The binder covers a patch of a bacterial DUF2218 domain-containing protein where helices meet neighboring loops. Phenylalanines, valines and a proline give this surface a greasy character, and acidic and basic side chains lie among them.

Target sequence: MTLLAAHARVATPTPERYVTRLCKHFAHKVEVERDEGHGRIAFPFGTCTLDAEPDTLVMRVEGDDAEAVSRLEDVVTRHLHGFVPAGESLAVTWTAA

The starting design, a 63-residue minibinder: MESYEEMVDRFFDRLLDELFWAMAEMLKENAGASAAERRAIFRRYQTYWEILERLKERLKERN

This is the structural model for those sequences.
Amino acid sequence: MTLLAAHARVATPTPERYVTRLCKHFAHKVEVERDEGHGRIAFPFGTCTLDAEPDTLVMRVEGDDAEAVSRLEDVVTRHLHGFVPAGESLAVTWTAA
Amino acid sequence: MESYEEMVDRFFDRLLDELFWAMAEMLKENAGASAAERRAIFRRYQTYWEILERLKERLKERN
Repeated sequence: MTLLAAHARVATPTPERYVTRLCKHFAHKVEVERDEGHGRIAFPFGTCTLDAEPDTLVMRVEGDDAEAVSRLEDVVTRHLHGFVPAGESLAVTWTAA
Repeated sequence: MESYEEMVDRFFDRLLDELFWAMAEMLKENAGASAAERRAIFRRYQTYWEILERLKERLKERN
């Protein structure tokens, strides 16, 4: 089994807020582990980890193949954007690892 | 009051989310499937996802 990975570094003054919101959202559906400023979301086909760094939300996804990684990138990005206040935007660019 | 574009985005976000969880359930129910069978499931849902994205963009362009 070969894991593929990607990450995105998102500039935001409130990275811990987004870690919390994303983790709470997905915890209704899948297993989620949280520590201070860190979250891990265990999907059936991969994993997303979230880390709050100064002024930066770091999102990482891992999956068994490119399709799994692509789907995880999409779902995490869409939900992140749903938490962004009206009139604001976050730039998300995924980089293969 | 949300704009037309915001309403379209929200509607399609819900559809894409439902599609994502349908795929996740299929993969969970087929946890013993071969790698090829699992890739076929991903490819099928990727096709649906791409169709929905194109429809969303068409709706936003024609308004």

Every complex described here is a computer model, so structures and binding outcomes alike are predictions rather than measurements.

At the start, binder helix 1 lays F20, W21, M23, A24 and L27 across an area that includes target F26, P44, F45 and V75. Helix 2 brings F42, Q46 and W49 up against target R71. Each mutant is made from the best design so far, the current lead, and compared with it.

## Mutant 1: D17T/F20W

The likely effect of D17T/F20W is that predicted binding gets weaker. On helix 1 of the starting design, D17 hydrogen-bonds to target H79, and F20 sits among target F43, F45, R71 and V75. The mutant cannot be placed reliably, so its contacts are unknown. Tryptophan may be too bulky here, though either edit could be responsible. The starting design remains the current lead.

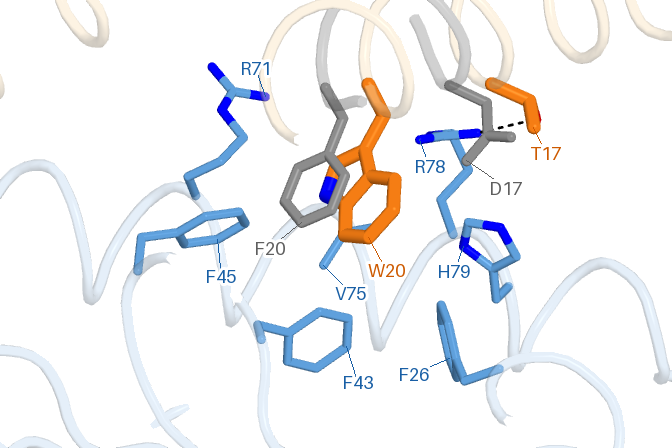
D17T/F20W, with old side chains in gray, new ones in orange and target residues, including F45, V75 and H79, in blue. The close-ups each come from a single predicted structure, whose polar contacts are dashed; the text goes by what most predictions agree on, which may be fewer bonds.

## Mutant 2: A24V

For A24V, the prediction is better binding. Both side chains touch target P44 from helix 1, but valine offers the proline ring more nonpolar surface, which plausibly tightens the fit. Binder L27 now reaches P44 too, binder K28 hydrogen-bonds to the backbone of target K29, and binder Q46 meets target E67. Binder W21 and M23 let go of target V30 and R71, respectively. A24V is carried forward.

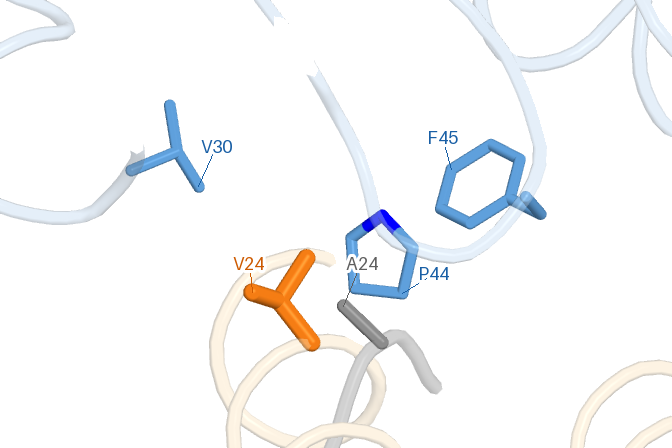
A24V beside target V30, P44 and F45.

## Mutant 3: F20L/E50R

The F20L/E50R mutant earns a computed verdict of beneficial. On helix 1, leucine keeps the contacts with target F45 and V75 while giving up F43 and R71. On helix 2, E50 has no stable partner, whereas R50 forms a salt bridge with target E67.

That pairing is an appealing explanation, but the edits cannot be credited separately. Both join the current lead, even though binder D17 loses a salt bridge to target R78 and binder E53 ends up near the similarly charged target D74.

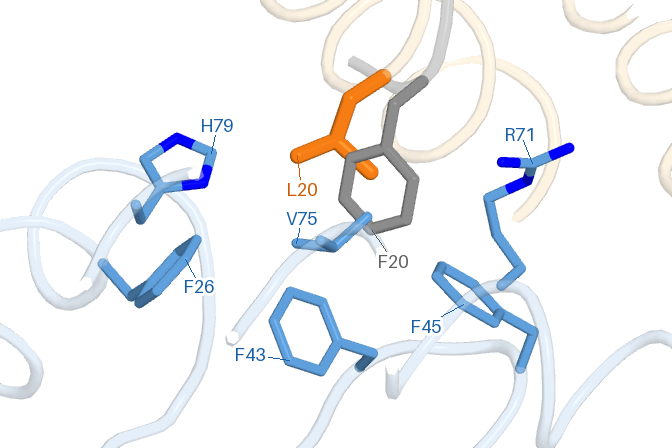
F20L among target F43, F45, R71 and V75.

## Mutant 4: L20I/Q46S

Introducing L20I/Q46S sharply decreases predicted affinity. Isoleucine, which branches closer to the backbone than leucine, keeps target V75 but trades F45 for R71. Serine on helix 2 still touches target E67 but lacks glutamine's hydrogen bond to R71. Binder L27 also slips off target F45, and binder R38 loses its hydrogen bond to the backbone of target P44. Both helices seem to suffer, and neither edit is kept.

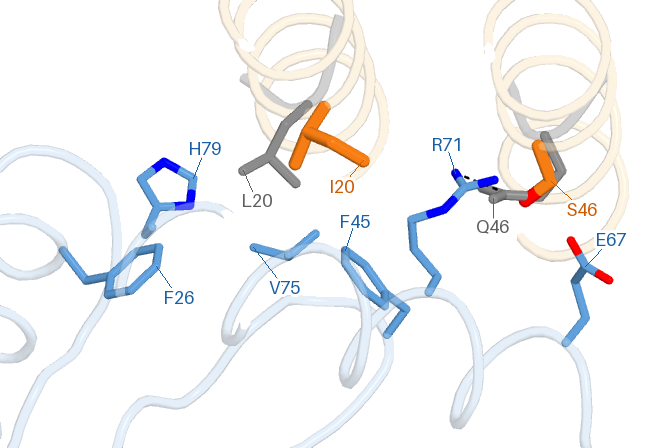
L20I/Q46S with target F45, E67, R71 and V75.

## Mutant 5: L20K/Q46E

Compared with the current lead, the binder carrying L20K/Q46E shows a large loss of modelled affinity. It also docks differently. K20 leaves target F45 and V75 and hydrogen-bonds to the backbone of target A27 and V30, while E46 forms salt bridges with target R71 and R78. The cost of burying lysine's charge in a greasy site may drive the rearrangement. The mutant is dropped.

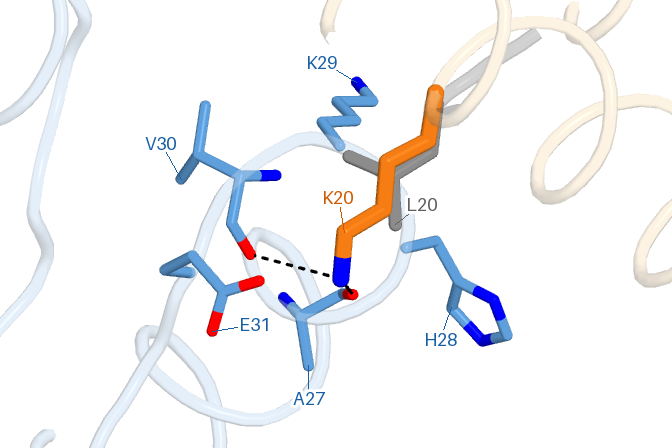
L20K near target A27, H28, K29 and V30, with the old binder overlaid on the new pose.

## Mutant 6: W21E/E53H

W21E/E53H is predicted to make binding much weaker. In the current lead, W21 on helix 1 rests against target F26 and K29, and E53 on helix 2 sits near target D74. No trustworthy arrangement emerges for the mutant. Replacing a broad aromatic ring with a small charged group is the more obvious suspect, but that is an inference. Both edits are discarded.

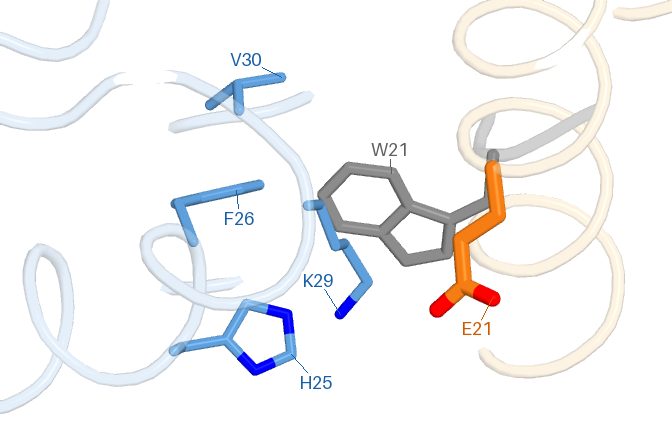
W21E with target H25, F26, K29 and V30.

## Mutant 7: L16M/R38A

The computed call on L16M/R38A is worse. Methionine on helix 1 leans against target R78 just as leucine does. Alanine on helix 2 cannot replace arginine's hydrogen bond to the backbone of target P44, and binder L27 loses target F45. A looser hold on that loop may explain the result. The current lead stands.

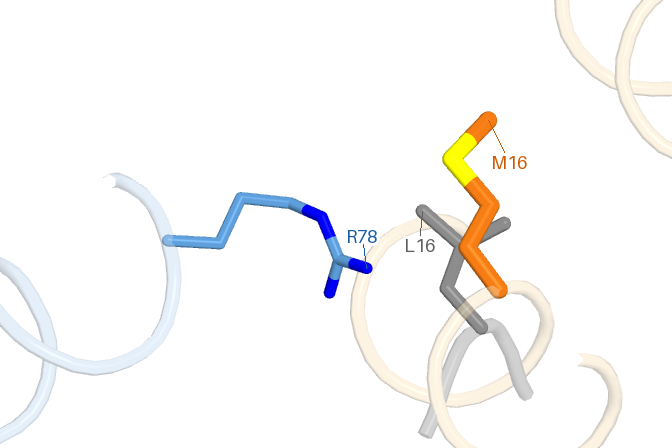
L16M next to target R78.

## Mutant 8: Q46S/R50E

Modelling judges Q46S/R50E detrimental. Serine hydrogen-bonds to target E67 but no longer reaches R71. At binder position 50, a salt bridge with E67 gives way to two negative charges close together, which should repel. Added packing between binder W49 and target D74 apparently does not compensate, and the pair is left behind.

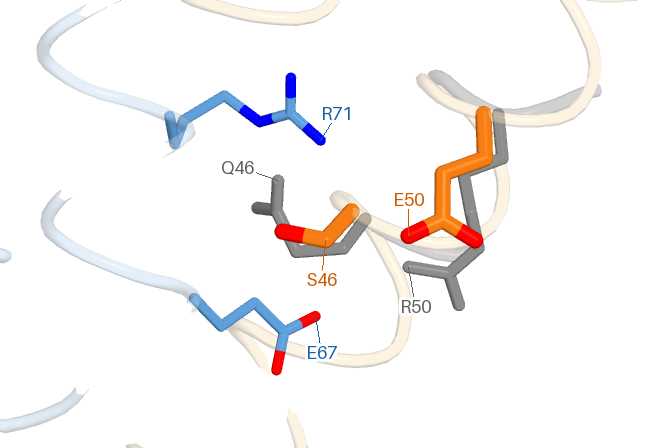
Q46S/R50E facing target E67 and R71.

## Mutant 9: L16E/Q46D

Putting L16E/Q46D into the binder lowers its expected affinity. Both new acids find salt bridges, E16 with target R78 and D46 with target R71. However, aspartate lacks glutamine's contact with target E67, and binder R50 loses its bridge to that residue. Charged groups must shed water to pair up, so the new bridges may return less than they cost. Neither edit is retained.

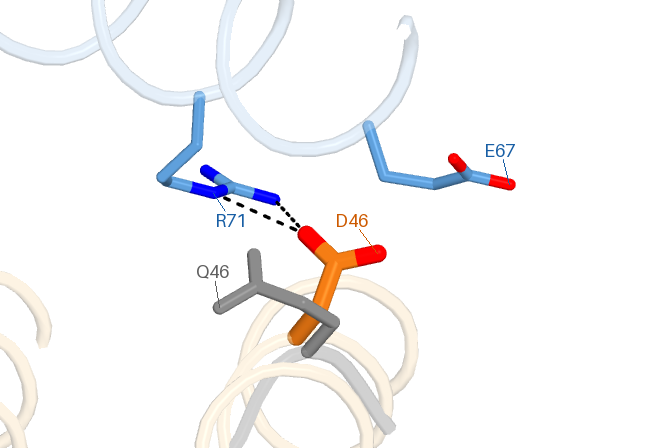
Q46D with target E67 and R71.

## Mutant 10: Q46S

Against the current lead, the binder with Q46S alone shows a loss of predicted affinity. Serine touches and hydrogen-bonds to target E67, but glutamine's link to target R71 is gone, as is the bond from binder R38 to the target P44 backbone. The longer side chain seems to fit better, and Q46 stays. Since L20I/Q46S fares much worse, isoleucine probably adds harm of its own in that pair.

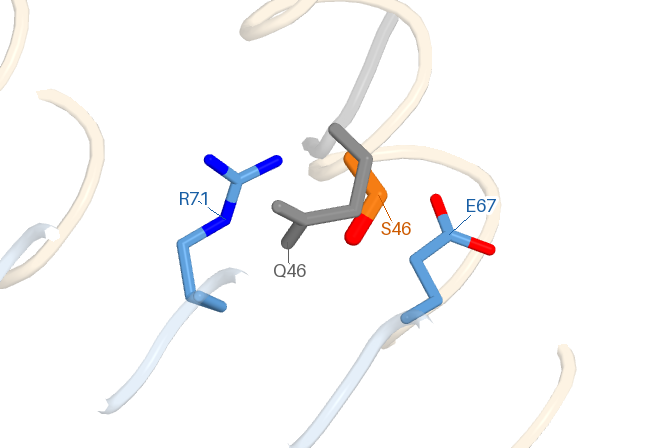
Q46S beside target E67 and R71.

## Mutant 11: L20M/K28R

The likely effect of L20M/K28R is that modelled binding gets far weaker. Arginine preserves lysine's hydrogen bond from helix 1 to the backbone of target K29. Methionine holds target V75 but loses F45, while binder L27 and R38 lose target F45 and P44, respectively. The resemblance to L20I/Q46S suggests that shape matters at position 20, although K28R may contribute. The current lead is unchanged.

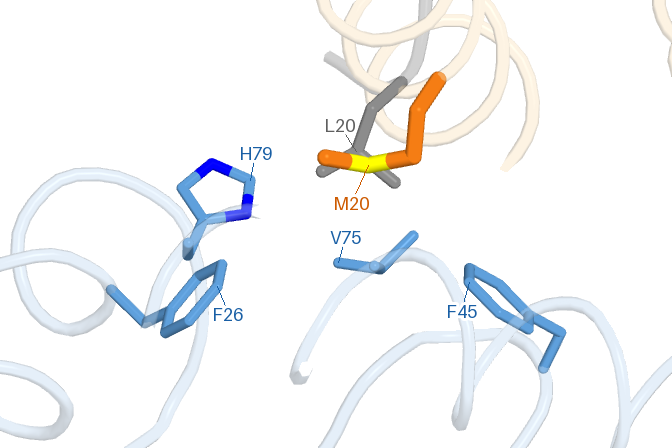
L20M among target F26, F45, V75 and H79.

## Mutant 12: L16A/E53R

For L16A/E53R, the prediction is no real difference. Alanine only grazes target R78, which gains a salt bridge with binder D17. Binder position 53 exchanges one like-charge neighbor, target D74, for another, target R71. These changes may cancel, or both positions may matter little. The edits are not adopted.

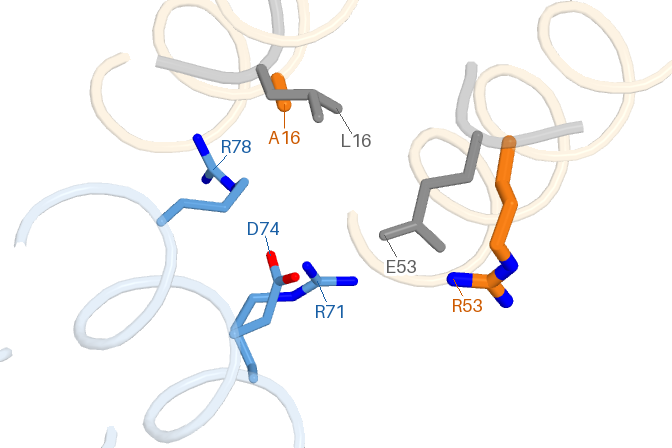
L16A/E53R with target R71, D74 and R78.

## Mutant 13: K28R/F42H

K28R/F42H receives a computed verdict of strongly detrimental. R28 again keeps the bond to the target K29 backbone. On helix 2, F42 nestles among target F45, E67, A68 and R71. The smaller, more polar histidine loses R71, and binder Q46 loses its hydrogen bond to the same residue. The contacts point toward F42H, though K28R is not tested alone. Both are set aside.

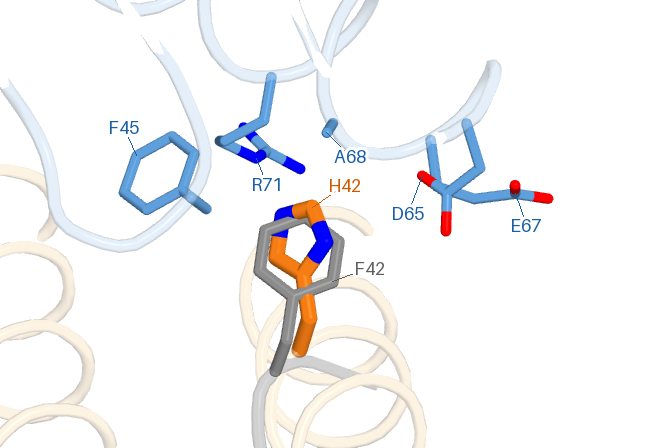
F42H surrounded by target F45, E67, A68 and R71.

## Mutant 14: M7R/W49Y

Introducing M7R/W49Y increases predicted affinity. Position 7 on helix 1 makes no lasting contact with the target as either residue. On helix 2, W49 touches target R71 and V75 and hydrogen-bonds to D74, whereas tyrosine keeps only R71. These contacts do not explain the gain. Both edits enter the current lead, in which binder E53 forms a salt bridge with target R71.

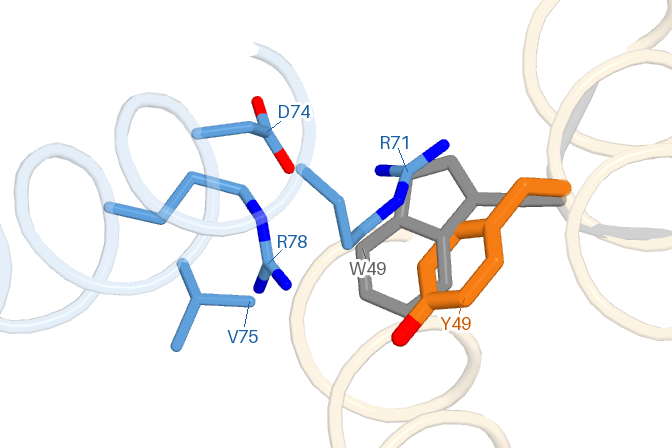
W49Y near target R71, D74, V75 and R78.

## Mutant 15: Q46S

Relative to the updated current lead, the binder carrying Q46S loses modelled affinity. Serine keeps touching target E67 but gives up the hydrogen bond to target R71. That arginine also loses its bridge with binder E53 and now lies near the positive charge of binder R50. New contacts from binder K28 to target P44 and binder Y49 to target R78 appear insufficient, so glutamine stays.

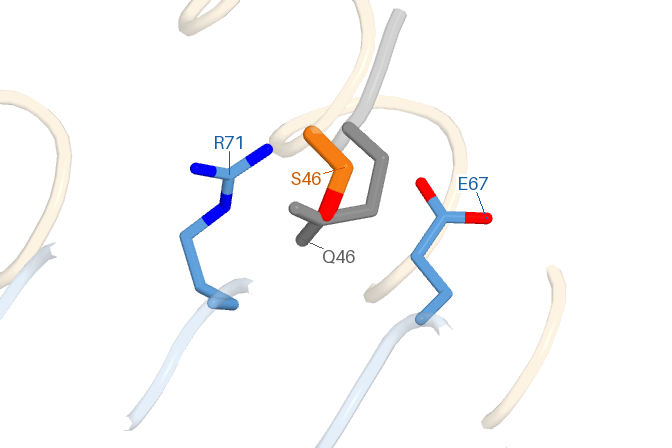
Q46S with target E67 and R71.

## Mutant 16: Q46S/R62Q

Q46S/R62Q is expected to weaken binding. Position 62, at the end of helix 2, has no steady partner before or after. Here serine does hydrogen-bond to both target E67 and R71, and binder D17 and Y49 gain polar contacts, although binder E53 again loses its bridge to R71. A missing hydrogen bond therefore cannot be the whole story for serine, and glutamine's length may help position its neighbors. The mutant is not kept.

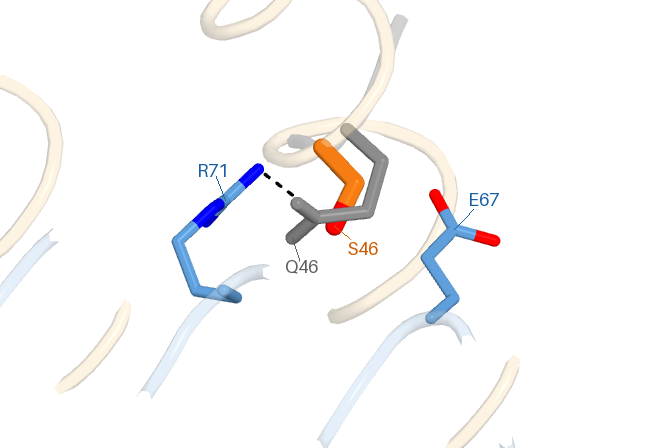
The Q46S edit alongside target E67 and R71.

## Mutant 17: D17S

The computed call on D17S is essentially no difference. Aspartate's hydrogen bond from helix 1 to target H79 disappears, and serine finds no stable replacement. The bond seems to contribute little, perhaps because water serves both partners about as well. The current lead keeps D17.

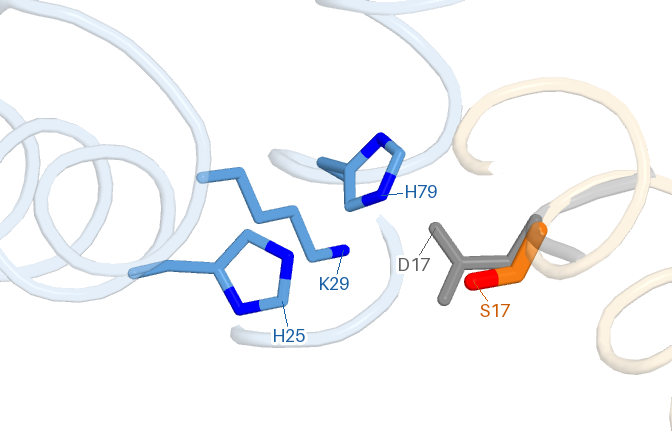
D17S near target H25, K29 and H79.

## Mutant 18: L27A

Modelling judges L27A highly detrimental. Leucine on helix 1 spans target P44 and F45, while alanine reaches only P44. Binder F42 also loses target E67 and R71, and binder E53 loses its salt bridge. Binder M23, V24 and Y45 pick up contacts without rescuing the result. This single edit suggests that leucine's bulk helps seat both helices, and L27 is retained.

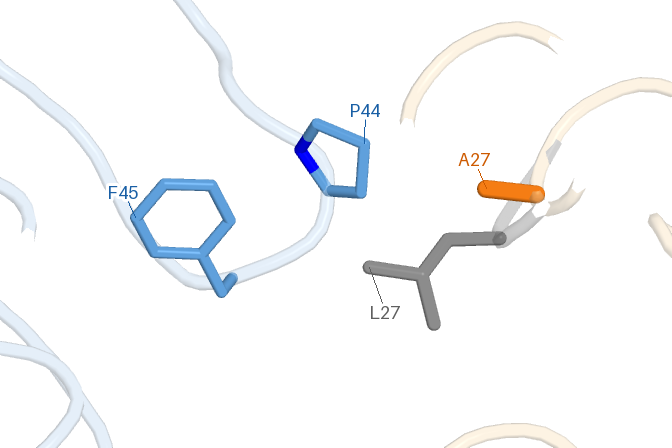
L27A beside target P44 and F45.

## The best design

The overall best is mutant 14, which carries M7R/F20L/A24V/W49Y/E50R. It is predicted to bind far better than the starting design, and its interface is modelled with confidence.

Final sequence: MESYEERVDRFFDRLLDELLWAMVEMLKENAGASAAERRAIFRRYQTYYRILERLKERLKERN

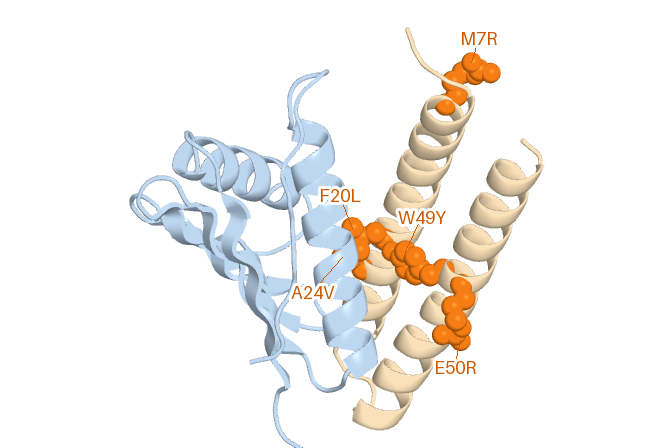
The whole final complex, with the target in pale blue, the binder in pale orange and side chains that differ from the start as orange spheres.

## What this target wants

The predictions favor closely fitted nonpolar side chains around target P44, F45 and V75. Single edits support valine at binder position 24 and leucine at 27. Paired edits point, less directly, to leucine at 20, tryptophan at 21 against target F26 and K29, and phenylalanine at 42 between target F45 and R71.

Along target E67 and R71, they favor long polar side chains: glutamine at binder position 46 and probably arginine at 50. Tyrosine suits position 49, though its benefit cannot be separated from M7R. Binder positions 16, 17 and 53 look more forgiving.

The models argue against shortening binder L27 or Q46, putting polar or charged residues into the greasy sites, and facing target E67 with an acid. Even similar-sized replacements for binder L20 deserve caution, and an extra salt bridge or hydrogen bond is no guarantee of better predicted binding.